# Substitutions in a minibinder against V-type proton ATPase subunit G

The target is V-type proton ATPase subunit G from *Neurospora crassa*.

Target sequence: MSAQKSAGIQLLLDAEREATKIVQKAREYRTKRVREARDEAKKEIEAYKAQKEAEFKKFEAEHTQGNQAAQEEANAEAEARIREIKEAGNKNREQVIKDLLHAVFTPSPEAMAAH

Starting binder sequence: DKEEIIELEKIIKSQSKDINKTIRLARKVGPGSSAAEALRPLLEDQLYAFLDSKEALAIAKVLLEAQ

The predicted pose of the binder on its target:
């Protein structure tokens, strides 16, 4: 009876050890892929801004017009919108993640009610 | 641009699948176990990365509309 409990405990410890290895591997891989995706997106945004700046200089050199103010207003509006998205995301992120983590790692009320 | 949006949507779908797998594993090993405690920081990292990708997608869409 003690040997059967010992074998069962060892099987559970082995399963937890395997889960820990999978978690560590997945964490390293996903962190790297997420970082790579962010870096690529930043690079494309910077290339887009540089391309638009070059196009703007070319247009300005060919045409002397007041349209520069309208384009700057549109760019400023887009930048303000992007700032709003970042601020809204930051304010809600911690609470959303905390609520989800709580729901996942807290025992189900249904299981408690069943007894 | 549109190609960036498509790539971000693919990344978000993959992240969603990975989050679901982590949640299922956490439930299988049992809340409160040492294995579940090890999964908490992984799920937290996955959730932050998922929200970052959604933020990047929203920004990419604003930039496309500004054209």
């Amino acid at each position: 009876m003690s040997a059967q409990k010992s074998a069962g405990i060892q099987l559970l410890l082995d399963a937890e050890r395997e889960a820990t290895k999978i978690v560590q591997k997945a964490r390293e891989y996903r962190t790297k892929r997420v970082r790579e995706a962010r870096d690529e997106a930043k690079k494309e945004i910077e290339a887009y801004k540089a391309q638009k700046e070059a196009e703007f200089k070319k247009f300005e050199a060919e045409h002397t017009q007041g349209n520069q103010a309208a384009q700057e207003e549109a760019n400023a509006e887009a930048e303000a919108r992007i700032r709003e998205i970042k601020e809204a995301g930051n304010k809600n992120r911690e609470q959303v993640i905390k609520d989800l983590l709580h729901a996942v790692f807290t025992p189900s009320p249904e299981a408690m009610a069943a007894h | 641009d549109k190609e960036e949006i498509i790539e971000l949507e693919k990344i978000i779908k993959s992240q969603s699948k990975d989050i679901n797998k982590t949640i299922r594993l956490a439930r299988k090993v049992g809340p409160g176990s040492s294995a579940a405690e090890a999964l908490r920081p992984l799920l937290e990292d996955q959730l932050y990365a998922f929200l970052d990708s959604k933020e990047a997608l929203a920004i990419a869409k604003v930039l496309l509309e500004a054209q």

All structures and binding effects described here are computed predictions, not measurements.

## Candidate 1

The binder receives Y48H, E55Q and K61E, all in helix 2. Y48 lies against target R93 and I97, E55 touches target K86 and forms a salt bridge with R93, and K61 has no lasting contact. Following these substitutions, the complex is predicted to be about equally stable, so the starting design remains the incumbent.

H48 hydrogen-bonds to target R93, while neutral Q55 loses the salt bridge. The two effects may offset each other.

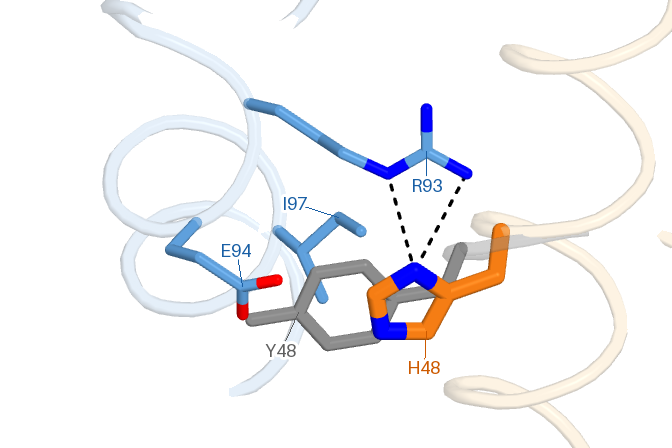
Y48H beside target R93, E94 and I97, with the old side chain gray, the new one orange and target residues blue. Throughout, dashed lines are the polar contacts of just the one model drawn; the text counts only contacts that most of the models share.

## Candidate 2

Y48H and E55Q, both beside target R93, now accompany R27H, at a helix 1 position without a steady partner. Against the target, this entry is a slight predicted improvement and becomes the incumbent.

H48 and Q55 behave as before, and H27 gains no firm contact. The contacts do not explain the small edge over candidate 1.

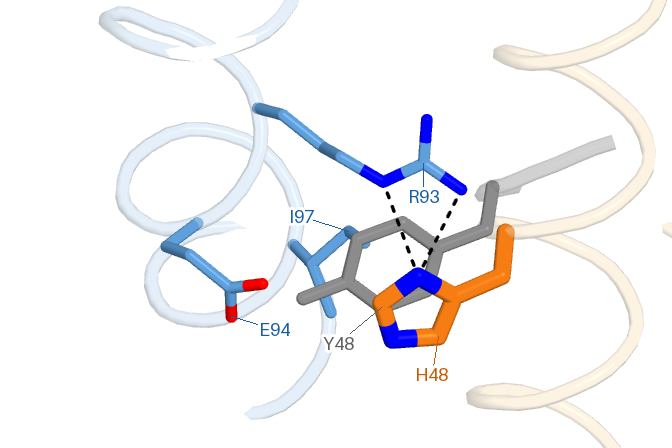
Y48H with target R93, E94 and I97.

## Candidate 3

In helix 2, D52M replaces a salt bridge partner of target R93, while K54L and E65A replace unengaged residues. What happens to predicted binding is that it stays put, as does the incumbent.

M52 rests against target R38 and R93, and helix 1 gains contacts as the pose shifts. Binder H48 loses its hydrogen bonds to target R93, possibly cancelling those gains.

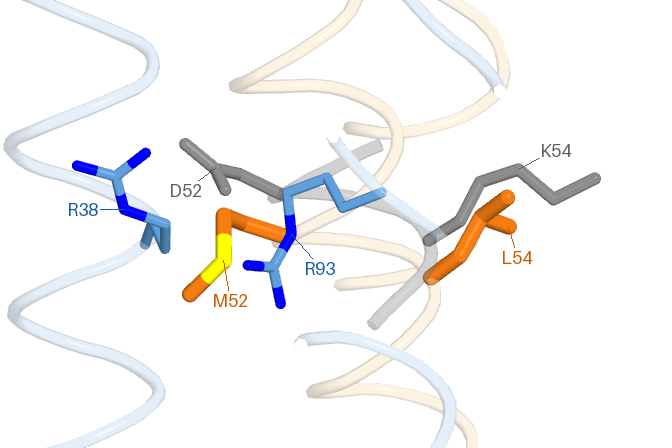
D52M and K54L with target R38 and R93.

## Candidate 4

D52M again replaces the aspartate paired with target R93, now with A56D and K61E at noncontacting helix 2 positions. Due to these substitutions, the modelled interaction is reinforced, and all three carry forward.

M52 packs against target R93, whose hydrogen bonding passes from binder H48 to Q55. Flexible methionine may suit arginine's hydrocarbon stem, but D52M brings no net gain in candidate 3, so credit belongs to the combination.

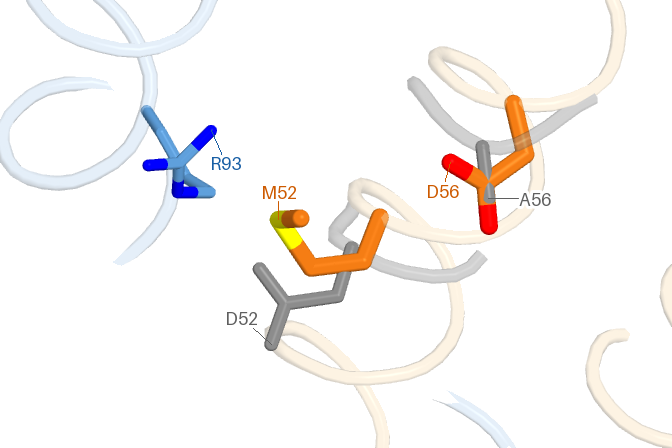
D52M and A56D with target R93.

## Candidate 5

A36Y and R40L alter two helix 2 residues touching target F105, and S53E alters one without a partner. This variant is predicted to bind far less strongly and is set aside.

No reliable pose emerges. Tyrosine may crowd target F105, or leucine may replace arginine poorly, but the effects cannot be separated.

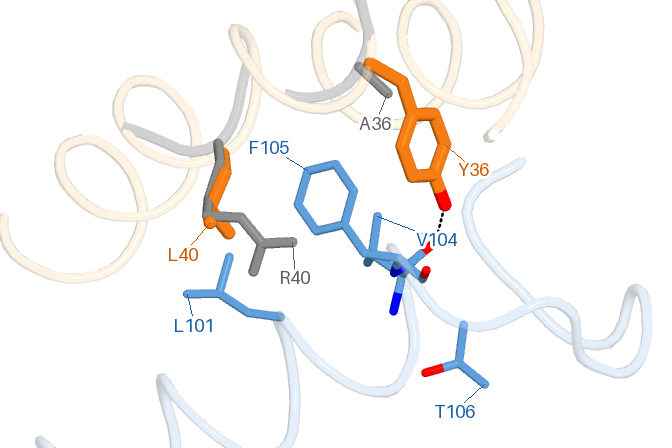
A36Y and R40L with target L101, V104, F105 and T106, the old binder overlaid on the new pose.

## Candidate 6

I11K in helix 1 and S34I in helix 2 change unengaged residues, while H48Q changes one resting on target I97. Following these substitutions, the modelled complex is about as stable, and the incumbent stands.

Q48 still touches target I97, suggesting that this contact needs no ring. K11 and I34 find no steady partners.

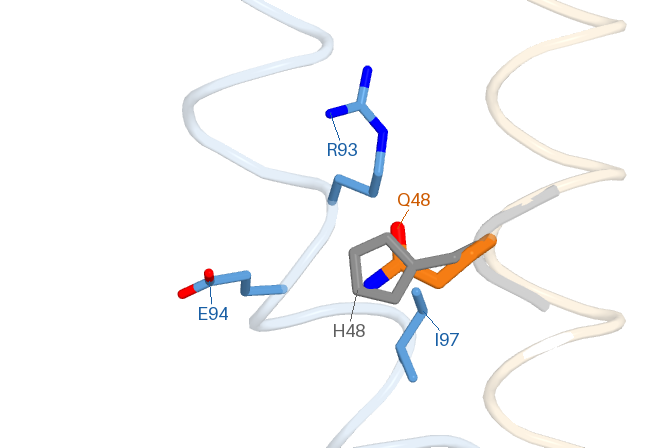
H48Q with target R93, E94 and I97.

## Candidate 7

Helix 2 receives A35F, R40L and D45Y. A35 grazes target A19, R40 lies against target F105, and D45 has no stable contact. This entry is a large predicted regression from the incumbent.

The binder cannot be placed with confidence. Two added aromatic rings may be hard to accommodate, although R40L, shared with candidate 5, is also suspect.

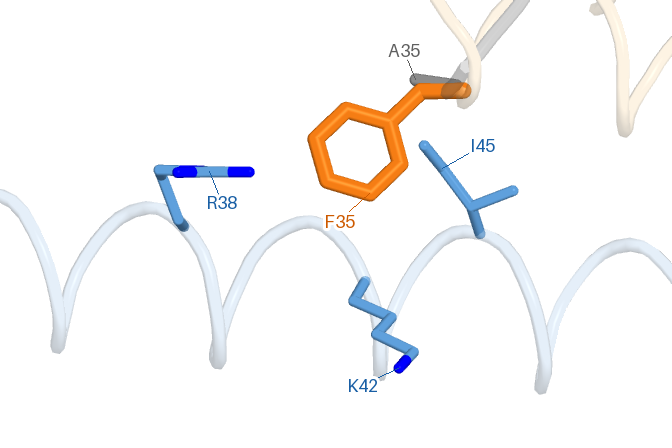
A35F with target R38, K42 and I45, the old binder overlaid on the new pose.

## Candidate 8

L25A in helix 1 joins D45A and E65A in helix 2. L25 brushes target E18 and I22, D45 is unengaged, and E65 forms a salt bridge with target R81. Predicted binding stays about where it is, and the incumbent remains.

A45 touches target E28, and the bridge to R81 disappears. In the shifted pose, binder D1 and E4 pair with target K49 and K42, perhaps compensating.

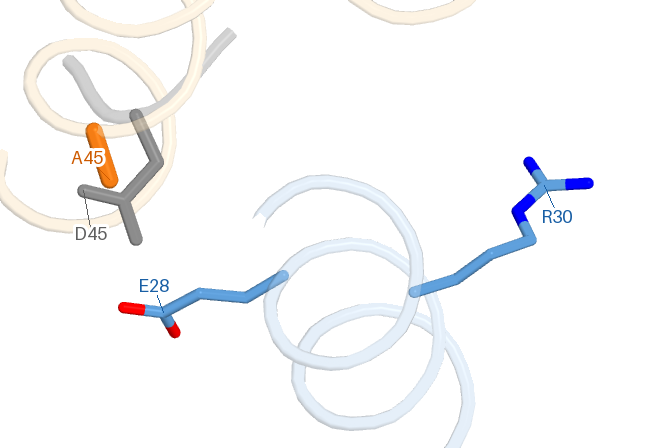
D45A with target E28 and R30.

## Candidate 9

R40K changes the arginine on target F105, while D45W and S53E change noncontacting helix 2 residues. Due to this set, the predicted interaction is undermined.

K40 still reaches target F105, but W45 and E53 gain nothing. Binder L47 loses target L101 and binder H48 loses target I97, so thinner hydrophobic packing may explain the decline.

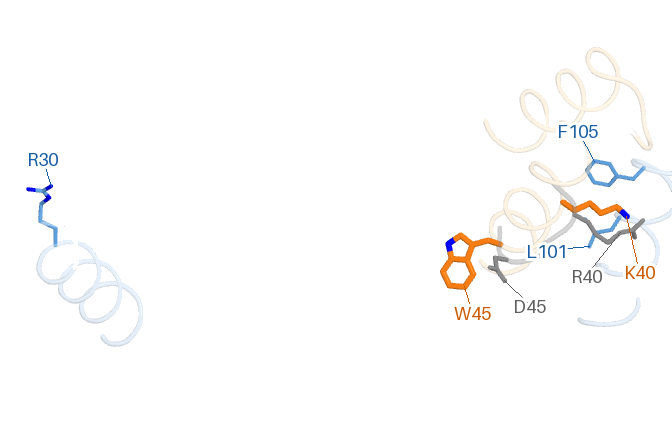
R40K and D45W with target R30, L101 and F105.

## Candidate 10

E4K and I23F in helix 1 accompany G32T in the loop. Of the old residues, only I23 has a steady partner, target V104. The variant is expected to bind less strongly.

F23 reaches target R30 and V34 as well as V104, and T32 hydrogen-bonds to target E110. However, binder P31 and L39 both leave target F105. The added contacts apparently fail to repay the lost packing around that ring.

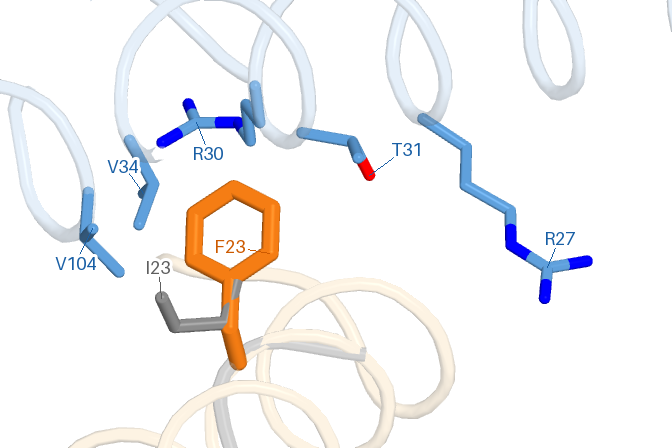
I23F with target R27, R30, T31, V34 and V104, the old binder overlaid on the new pose.

## Candidate 11

H27S and A35Y replace residues that only graze target V104 and A19, respectively, and R40L replaces one on target F105. Following these substitutions, the complex is predicted to be less stable.

L40 keeps contact with target F105, while S27 and Y35 hold nothing steadily. Binder P31 again slips off that ring, a plausible contributor to the loss.

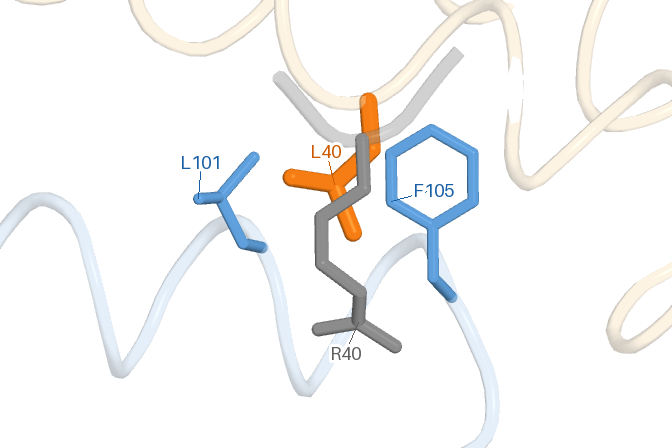
R40L with target L101 and F105.

## Candidate 12

Helix 2 receives L42F, L51Q and A58L. L42 brushes target A26, L51 sits against target R93, V96 and I97, and A58 meets target I85. This entry is a computed regression from the incumbent.

Q51 loses target V96, F42 has no partner, and L58 keeps target I85. A polar amide probably suits the hydrophobic patch less well than leucine, though binder M52 and Q55 also lose their contacts with target R93.

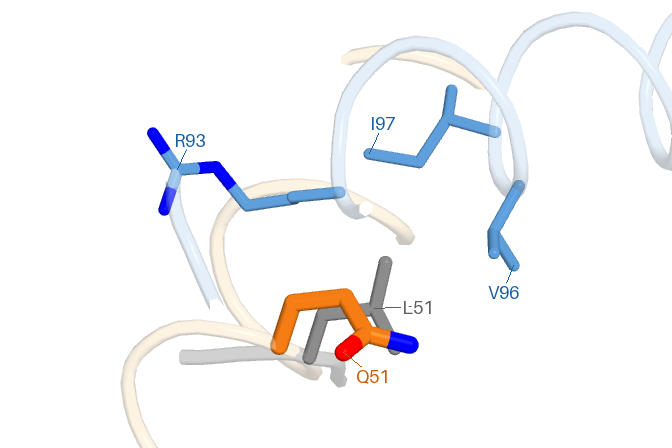
L51Q with target R93, V96 and I97.

## Candidate 13

L39V, R40Y and H48A all alter helix 2 contacts: L39 touches target I22 and F105, R40 touches target F105, and H48 touches target I97. What happens to predicted binding is that it falls sharply.

The pose is too uncertain to assign contacts. Shortening two packing side chains while adding a ring may spoil the fit along the target's hydrophobic face.

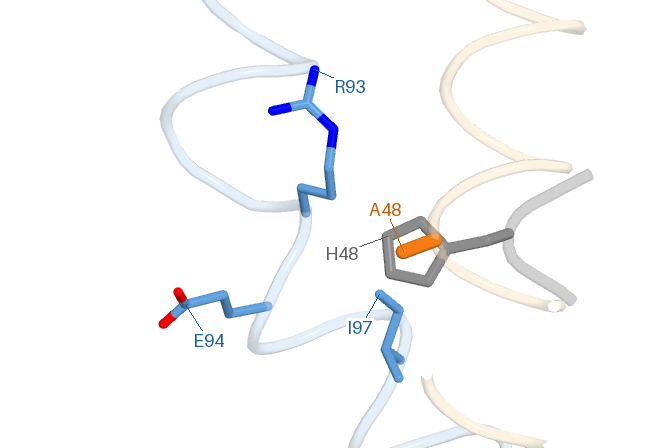
H48A with target R93, E94 and I97.

## Candidate 14

In helix 2, D45S replaces an unengaged aspartate, and L63R replaces a leucine on target I82. Due to this pair, the predicted interaction is reinforced, and the candidate becomes the incumbent.

The pose shifts, but R63 retains target I82, presumably through its hydrocarbon stem, and S45 has no steady partner. The less negative net charge might help, but the contacts offer no clear explanation.

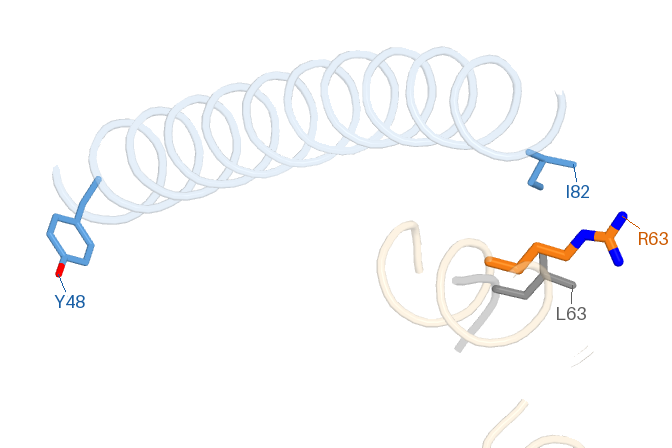
L63R with target Y48 and I82.

## Candidate 15

Helix 2 receives L47M, V62W and R63W. L47 nestles among target I97, L100 and L101, V62 among target A78, R81 and I82, and R63 against target I82. The variant is expected to bind much less strongly.

No dependable pose is found. Adjacent tryptophans may be too bulky beside target I82, although losing the branched leucine could also matter.

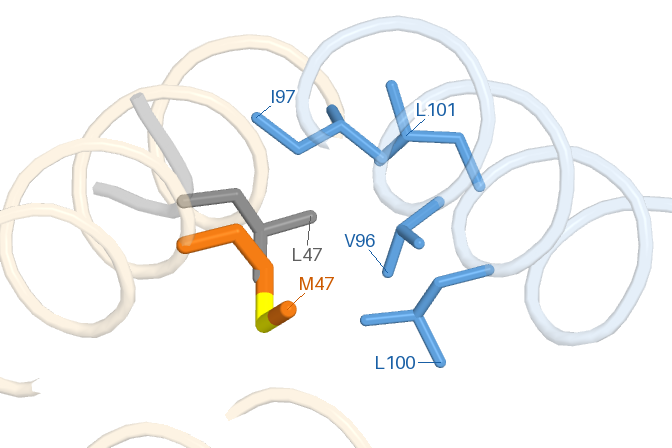
L47M with target V96, I97, L100 and L101.

## Candidate 16

S34P, Q55E and E65A span helix 2. S34 is unengaged, Q55 touches target K86, and E65 pairs with target R81. Following these substitutions, predicted stability is about equal, and the incumbent stays.

E55 keeps target K86 and regains the salt bridge to R93, while A65 gives up the bridge to target R81. One ion pair may replace the other, or neither may contribute much.

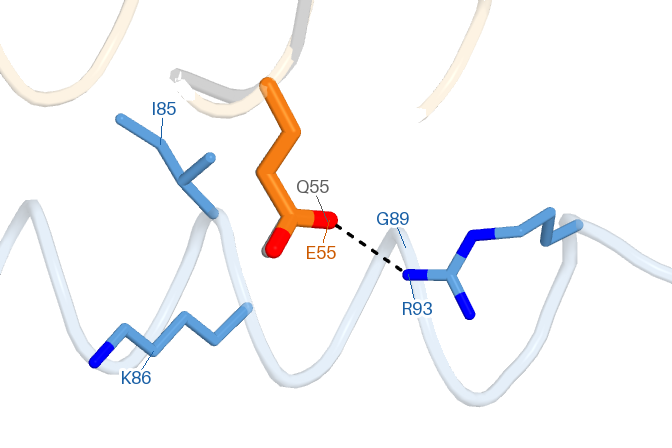
Q55E with target I85, K86, G89 and R93.

## Candidate 17

H48Y, M52D and Q55E restore three starting residues, replacing side chains that touch target I97, R93 and K86, respectively. This entry is a predicted regression from the incumbent.

D52 and E55 both form salt bridges with target R93, and Y48 leans on it, but binder L51 loses contact with it. Carboxylates are costly to strip of water, so these bridges may be worth less than the packing they displace.

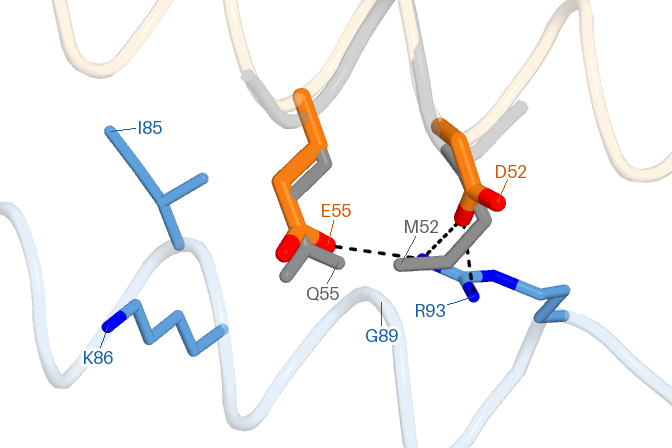
Q55E and M52D with target I85, K86, G89 and R93.

## Candidate 18

G32Y replaces a loop glycine that skims target F105 and P107, and Q55D replaces the glutamine on target K86. With this pair, computed binding goes down.

Y32 meets target P107, but binder P31 leaves target F105. D55 trades target K86 for I85 and a salt bridge with R93, while binder R63 comes near the like-charged target K86. Lost packing or repulsion could be responsible.

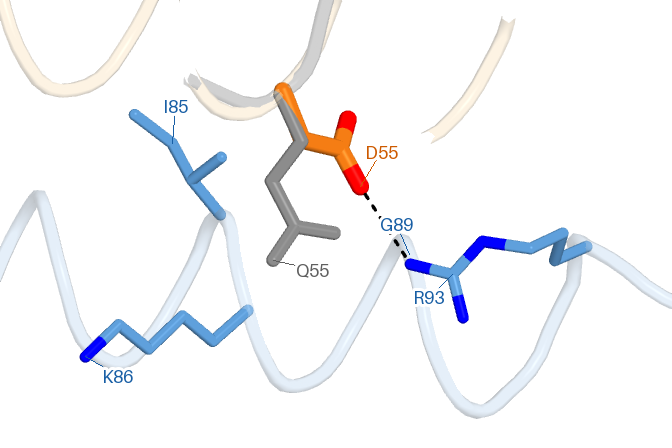
Q55D with target I85, K86, G89 and R93.

## Candidate 19

E7R and L25A in helix 1 and A38K in helix 2 replace residues with no persistent target contact. The variant is predicted to bind about as strongly, leaving the incumbent in place.

The new side chains are equally unengaged, which probably explains their tolerance.

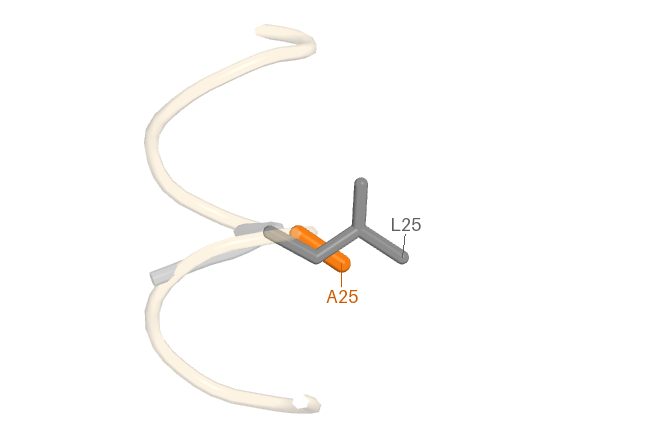
L25A, with no target residue near enough to draw.

## The resulting design

The best design is candidate 14, carrying R27H, D45S, Y48H, D52M, E55Q, A56D, K61E and L63R. It is predicted to bind far better than the starting design, with moderate confidence in the modelled interface.

Final binder sequence: DKEEIIELEKIIKSQSKDINKTIRLAHKVGPGSSAAEALRPLLESQLHAFLMSKQDLAIAEVRLEAQ

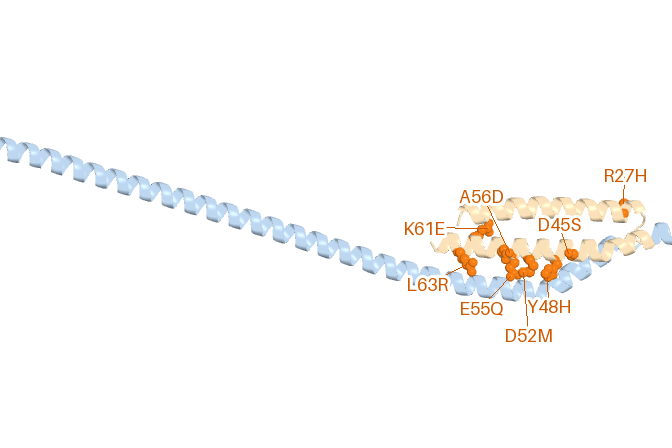
The final complex, with the target pale blue, the binder pale orange and side chains differing from the start as orange spheres.

The predictions favor continuous hydrophobic packing, mostly along binder helix 2. Binder A26, P31, A36, L39, R40 and L43 surround target F105, and binder I23 covers target V104. Leucines at binder 47 and 51 suit the patch around target I97. Compact A58, I59 and V62 on the binder meet the stretch from target A78 to K86, with arginine accommodated at binder 63.

Around target R93, the favored binder combination is histidine or glutamine at 48, methionine at 52 and glutamine at 55. Candidates that add salt bridges to this arginine bring no predicted gain.

The predictions discourage pulling binder P31 off target F105 and replacing binder R40, since every candidate doing either fares worse. Aromatic bulk at binder 23, 35, 36, 62 or 63 and a polar residue at 51 also look best avoided, although each is tested only alongside other substitutions.